# Reviewing a minibinder for lipoate-protein ligase A

A tryptophan on a β-strand, with a phenylalanine two residues away, marks this site on the BPL/LPL catalytic domain of lipoate-protein ligase A from Psychrobacter cryohalolentis. All structures and binding outcomes here are computed, not measured.

Target sequence: NPDSHTLFLWRNSETVVIGRSQNPWVECKIDKMEADDVFLARRQSGGGAVFHDLGNTNFTFLSPKDDYDQAANFTIIINALKKLGIDADLSGRNDMQVGDKKISGSAFKHTADRSFHHGTLLVNANMQKLGDYLNPHPLKLKAKGIKSVRARVANLVEFNEDINHETLSDAIIEAFREYYRDTD

Starting binder, 63 residues: MFFSIVRPAGDDPDSERWITVEEFKRQEPDLDEEAVRFILDQLGDNKKVPVEFVAITYRRDRR

Computed backbone of the complex, before any changes:
């Protein structure tokens, strides 16, 4: 419906989701994924590969093209996290963080009629598996070190142990309602 | 100003809390087909989603 704003909240089984233009043979450890029963999927938005599991809450904002507001979507999520006692901030164009730790990434797809803003919220994701199915670029690995990359992400349960997919989803739904009620 | 909310449900408390792709589509026939495909592409060959899926829609009141 081109006149509506819709927000979807969901979780995925263990899956590596590659961006629209990525080559899975280059980006993914396919044999390891098969051995561990990890699914491979290609999403419609750009960007890099991500690992989904049940500790990762996915959000998708669908907006009319003429009423798309990326800042509104981030505000809704940040307000939801504040309801749960977590102060998150934007980091760059795509990410949200708590302190210096990334807890969310986003990707986008824009069509003639609508815009999709979707992403992940790390609630209680398996941090050991988060990068295990992805092929590192050798030069990037040497320049940055694997531990420093992993040390820059966190689960929301590290900041409030009572958070789960359901309580997070309820907070986001309430923030969505408040945002649009206040701006109508 | 209009809000609606959809929460698909799993039927078996003794199984994994999952629904099939077909069951998901059947429970919300009014969902935008493009949006459903956008989400379900992220399943790859997996035929099931967890039941904790929720959708909320806002539509402006027009006069």
């Amino acid at each position: 419906n081109p006149d509506s704003h819709t927000l979807f909240l969901w979780r995925n089984s263990e899956t590596v989701v590659i961006g629209r233009s990525q080559n899975p043979w280059v980006e993914c450890k396919i044999d390891k994924m098969e051995a561990d029963d990890v699914f491979l999927a290609r999403r419609q938005s750009g960007g890099g590969a991500v690992f989904h599991d049940l500790g990762n809450t996915n959000f998708t904002f669908l907006s009319p093209k003429d009423d798309y507001d990326q800042a509104a979507n981030f505000t809704i999520i940040i307000n939801a996290l504040k309801k749960l006692g977590i102060d998150a901030d934007l980091s760059g164009r795509n990410d949200m963080q708590v302190g210096d730790k990334k807890i969310s990434g986003s990707a986008f797809k824009h069509t003639a009629d609508r815009s999709f803003h979707h992403g992940t919220l790390l609630v209680n994701a398996n941090m050991q598996k988060l990068g295990d199915y992805l092929n590192p670029h050798p030069l990037k690995l040497k320049a940055k070190g694997i531990k420093s990359v992993r040390a820059r992400v966190a689960n929301l349960v590290e900041f409030n142990e009572d958070i789960n997919h359901e309580t997070l989803s309820d907070a986001i739904i309430e923030a969505f309602r408040e945002y649009y009620r206040d701006t109508d | 100003m209009f809000f609606s909310i959809v929460r698909p449900a799993g039927d078996d408390p003794d199984s994994e809390r999952w629904i099939t792709v077909e069951e998901f589509k059947r429970q919300e026939p009014d969902l935008d087909e493009e949006a459903v495909r956008f989400i379900l592409d992220q399943l790859g060959d997996n035929k099931k989603v967890p039941v904790e899926f929720v959708a909320i829609t806002y539509r402006r009141d027009r006069r």

The binder's second strand pairs with the target strand carrying those aromatics, F8 and W10, and its second helix lies across the target's sheet. Each trial modifies the template, the best design so far. Substitutions always refer to the binder.

## Trial 1

W18L, A35L, K48E and R62E enter together. W18 rests on target S13 and helical A35 on F8, while R62 grazes D3 and K48 has no stable partner.

Predicted binding is stronger, and this design becomes the template. L35 stays on target F8, which binder F24 now also reaches; the other new residues make little contact. Leucine plausibly fills the space beside the ring better than alanine, though its effect is not isolated.

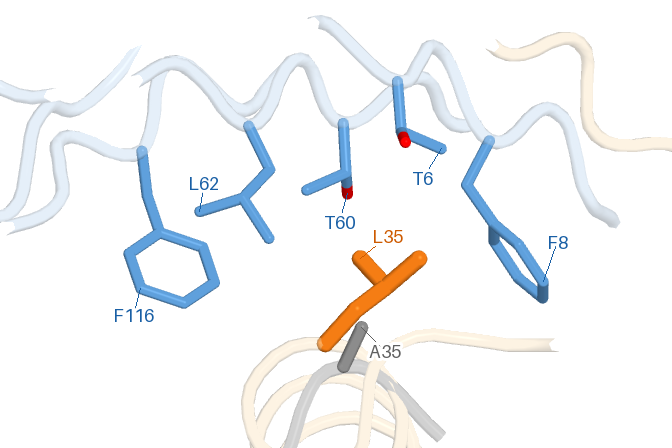
A35L near target F8, T6 and T60, with the old side chain gray, the new one orange and target residues blue. Dashes in these pictures mark polar contacts in a single prediction; the text goes by what most predictions agree on, which may be fewer bonds.

## Trial 2

Q27L, E48K, V49Q and F53W come next. Strand residue F53 covers target F8 and W10, V49 contacts F39, E48 brushes it, and Q27 has no partner.

The variant is expected to be a slightly weaker binder and is dropped. W53 retains both aromatic partners, but positions 48 and 49 leave target F39, which may explain the small loss.

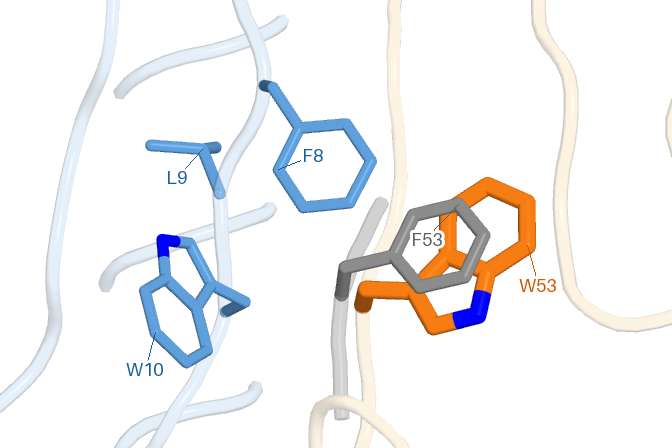
F53W beside target F8 and W10.

## Trial 3

This trial combines L18N, I39F, Q42E and P50F. Helical I39 and Q42 share target W10, and I39 also meets F8. In the loops, P50 lies against target S13 and F39, and L18 skims S13 and L54.

Predicted binding is far weaker, so the template stands. F39 of the binder keeps both aromatic partners, E42 adds a hydrogen bond to target H118, F50 retains only the backbone bond to S13, and N18 disengages. Extra bulk and a partly buried charge near W10 are possible costs.

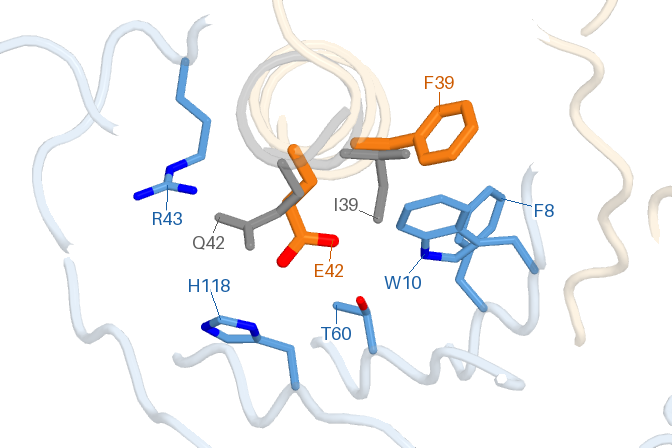
Q42E and I39F with target F8, W10 and H118.

## Trial 4

The substitutions are V49I, V51I, Y58F and R63Q. V49 touches target F39, and V51 touches W10 and N12. Y58 sits against F176 and Y180 and hydrogen-bonds to D184; terminal R63 is free.

Predicted binding is essentially unchanged, and the template is retained. I49 adds target T15, I51 loses W10, and Q63 reaches N1. F58 preserves the aromatic packing without the D184 bond, suggesting that the hydroxyl is dispensable.

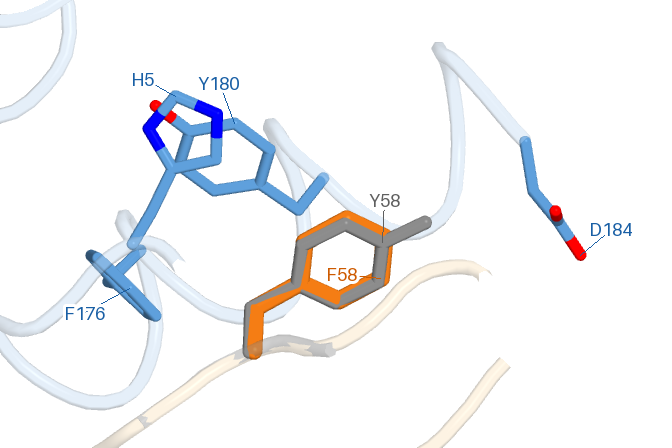
Y58F among target F176, Y180 and D184.

## Trial 5

R17K and P50F alter loops, while V54L and I56F alter the pairing strand. V54 contacts target L9 and I173, and I56 nestles among L7, I173, F176 and R177. P50 meets S13 and F39; R17 grazes E166.

The set is computed to be highly unfavorable and is discarded. Strand pairing survives, but L54 loses packing with target L9 and F56 with L7. F50 loses the S13 bond, and binder F3 leaves the target helix as F2 moves in. The larger strand residues probably overfill this groove.

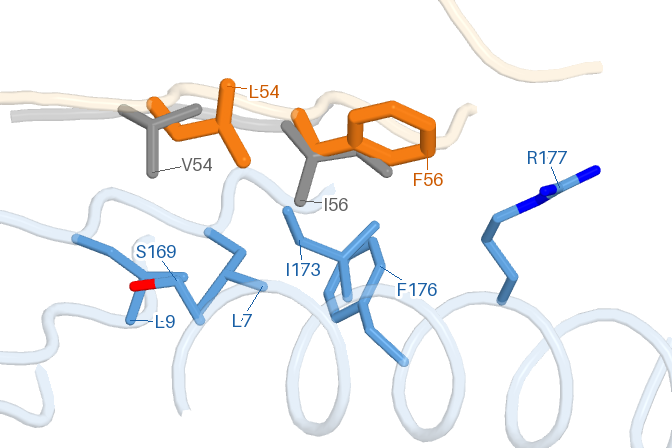
I56F and V54L with target L7, L9, I173 and F176.

## Trial 6

F3D and F38E accompany V54L. F3 lies on target F176, R177 and Y180, helical F38 on T60, K109, F116 and H118, and V54 on L9 and I173.

These substitutions are predicted to diminish binding greatly, and none is kept. L54 holds its partners, while D3 and E38 form salt bridges with target R177 and K109, respectively. Charge pairing apparently cannot replace the burial of aromatic rings.

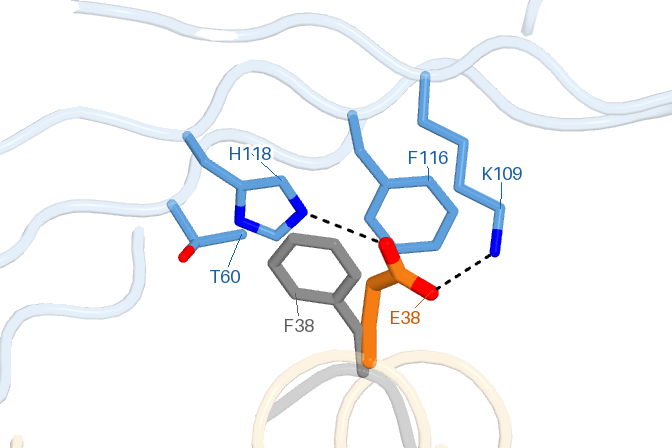
F38E amid target T60, K109, F116 and H118.

## Trial 7

I39F and Q42E return with N46L and V49W. I39 touches target F8 and W10, Q42 touches W10, and V49 touches F39. Loop residue N46 contacts A41 and bonds to the backbone of target L40.

A much weaker binder is expected, leaving the template in place. E42 trades target W10 for polar contacts with Q44, S45, K109 and H118, while L46 moves onto W10 and V17. The pose appears to shift, and the new bonds may not repay the cost of burying glutamate.

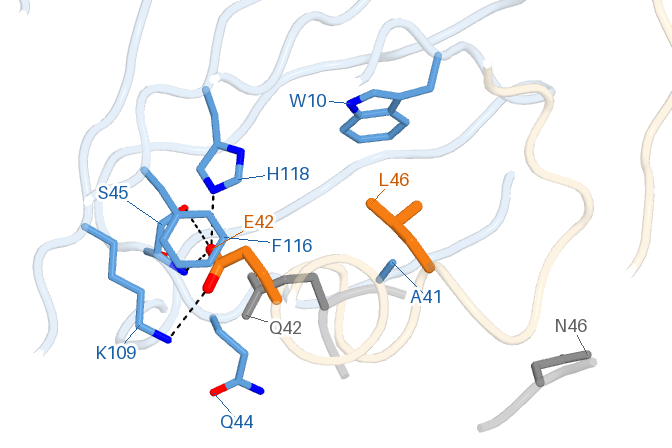
Q42E and N46L near target W10, Q44 and K109, with the old binder overlaid on the new pose.

## Trial 8

V49I, P50L and F53L span the pairing strand and its approach. V49 and P50 share target F39, P50 bonds to the S13 backbone, and F53 covers F8 and W10.

Predicted binding is much weaker, and the set is rejected. Positions 49 and 50 lose those contacts, with L50 turning to W10. L53 keeps its partners but may cover them less fully than a ring; either change could contribute.

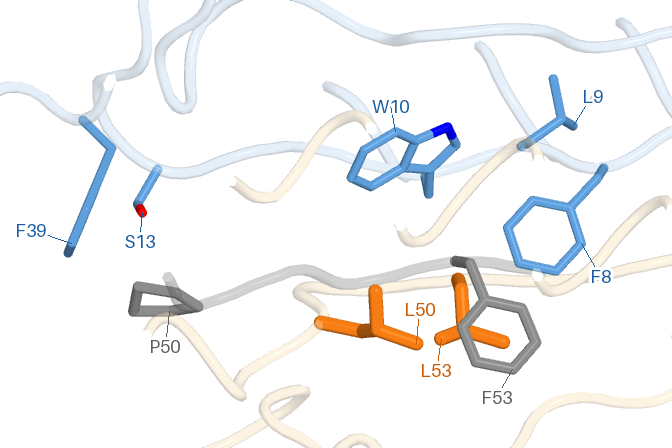
F53L and P50L with target F8, W10, S13 and F39.

## Trial 9

L43V, V49T and P50E are tested together. Helical L43 contacts target N12, V49 contacts F39, and P50 contacts both F39 and S13.

The combination is computed to be unfavorable and is not adopted. V43 moves to target W10 and T49 hydrogen-bonds to S13, but E50 only brushes R11. Losing the loop's backbone bond and F39 packing may be responsible.

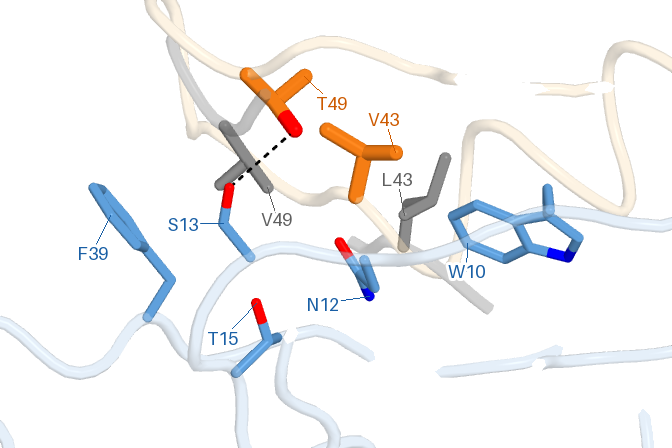
L43V and V49T near target W10, N12, S13 and F39.

## Trial 10

V49T and P50E recur beside target S13 and F39, now with V51I. Strand residue V51 touches target W10 and N12.

Predicted binding is slightly stronger, making this the template. T49 bonds to S13 while holding F39, E50 keeps the backbone bond, and I51 spans F8 and W10. Proline is evidently not required. The contrast with trial 9 points to gaining I51, retaining L43, or both.

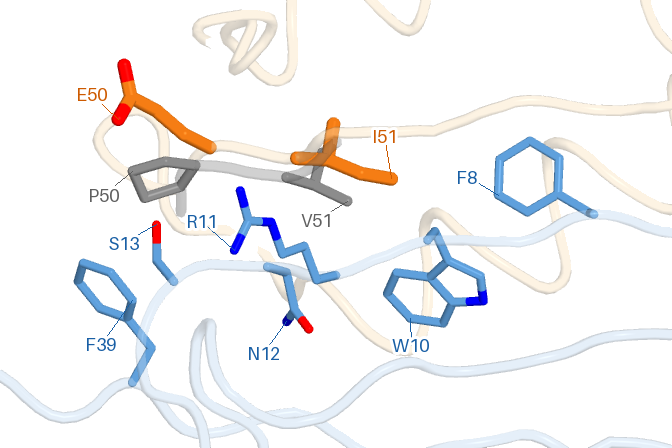
P50E and V51I alongside target F8, W10 and S13.

## Trial 11

S4T and Q27L change residues without lasting target contacts, and L43V shortens the side chain against target N12.

The variant is expected to be a weaker binder and is set aside. V43 touches both W10 and N12, T4 and L27 stay free, and binder I51 loses target F8. These contacts do not clearly explain the decline.

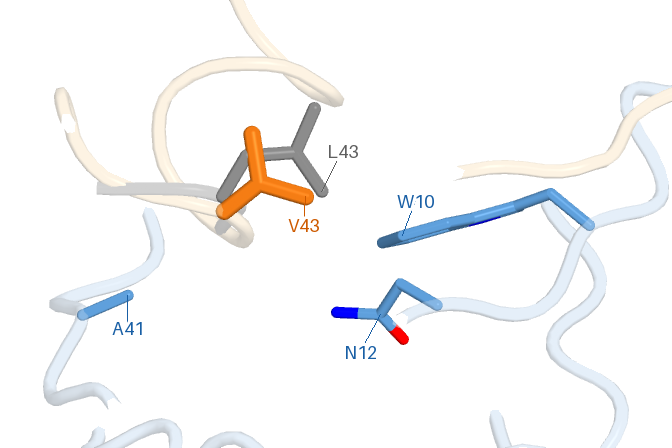
L43V beside target W10, N12 and A41.

## Trial 12

L43V is now joined by S15K, K47P and R59N. L43 rests on target N12, R59 skims N1 and S4, and loop residues S15 and K47 have no partners.

Together they are predicted to boost binding slightly, and all enter the template. V43 switches to target W10, N59 hydrogen-bonds to N1, and binder Q42 gains a backbone hydrogen bond with N12. Since V43 also appears in trials 9 and 11, the gain likely depends on its companions.

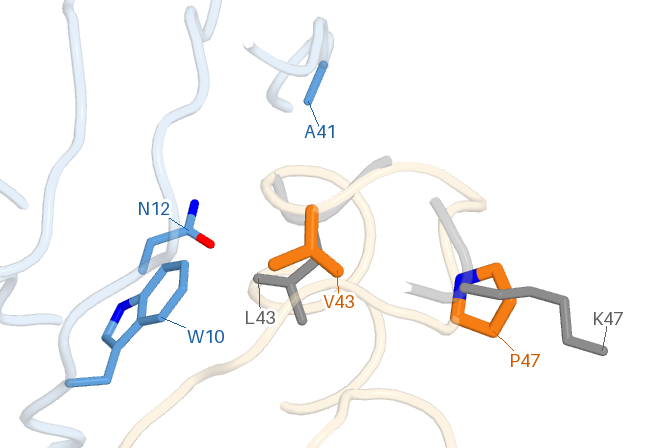
L43V and K47P with target W10, N12 and A41.

## Trial 13

V6I, A9G, K25R and E33P all replace residues that make no persistent contact with the target.

Computed binding stays about level, and the template is unchanged. The new residues also remain off the interface, consistent with tolerant positions.

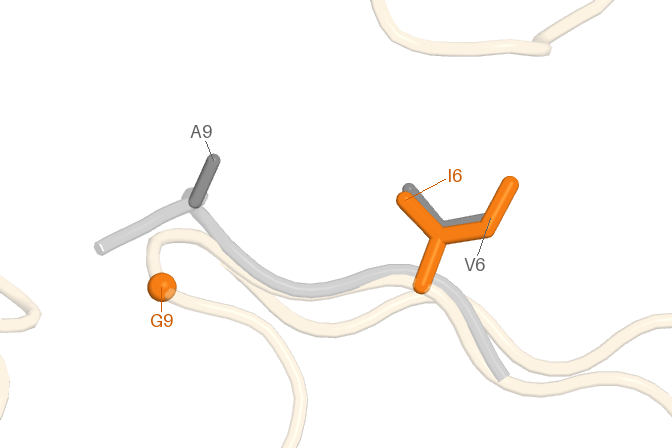
V6I and A9G, with no target residue near enough to draw.

## Trial 14

This trial applies I5F, F38L, E52Q and I56V. F38 contacts target Q44, T60, K109, F116 and H118, and E52 forms a salt bridge with R11. I56 meets L7, I173, F176 and R177, while I5 grazes I173 and R177.

Predicted binding is far weaker, so the template holds. L38 keeps only F116 and H118, V56 loses packing with L7 and R177, and Q52 replaces the salt bridge with a hydrogen bond. F5 finds no partner, and binder F3 slips off target F176 and R177. Underfilled pockets and the lost charge pair probably share the cost.

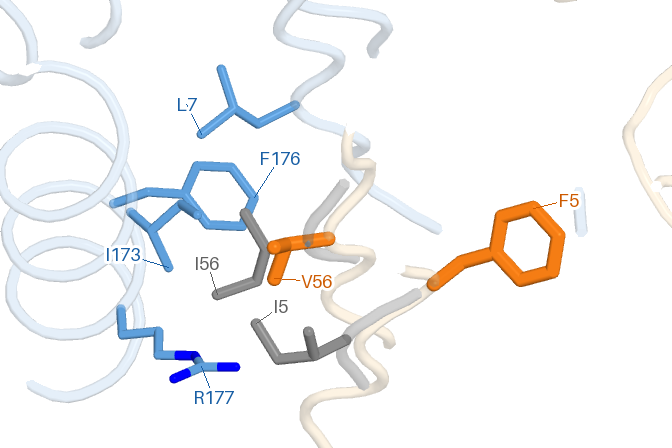
I56V and I5F near target L7, I173, F176 and R177.

## Final design

The best design comes from trial 12 and carries the substitutions of trials 1, 10 and 12. Its predicted binding is far stronger than the starting binder's, and its interface is modelled with confidence.

Final sequence: MFFSIVRPAGDDPDKERLITVEEFKRQEPDLDEELVRFILDQVGDNPETEIEFVAITYNRDER

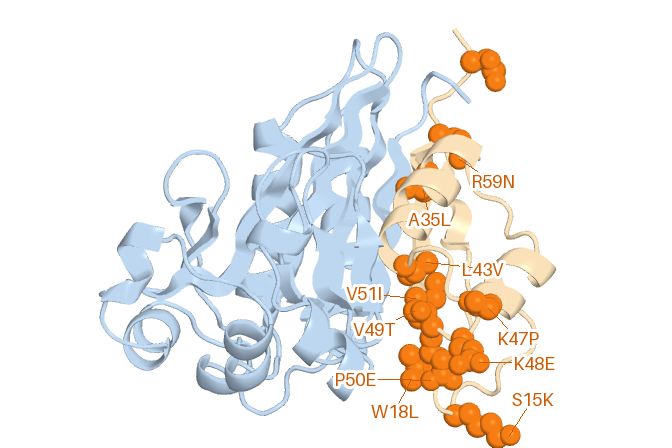
The final complex, with the target pale blue, the binder pale orange and side chains that differ from the start as orange spheres.

## What this target wants

The predictions favor a strand whose backbone pairs through binder positions 50, 52, 54, 56 and 58 with target S13, R11, L9, L7 and H5. Along it, they favor an acid at 52 opposite R11, β-branched V54 and I56 against I173, and an aromatic at 58, which joins binder F3 on target F176 and Y180.

Target F8 and W10 suit hydrophobic cover from binder L35, I39, I51 and F53, with neutral Q42 alongside. Binder F38 suits the pocket around target F116 and H118.

Because substitutions come in groups, individual preferences remain inferences. The predictions argue against acids at 3, 38 and 42, phenylalanine at 39, large hydrophobics at 50, smaller residues at 38 or 53, and resizing I56 in either direction.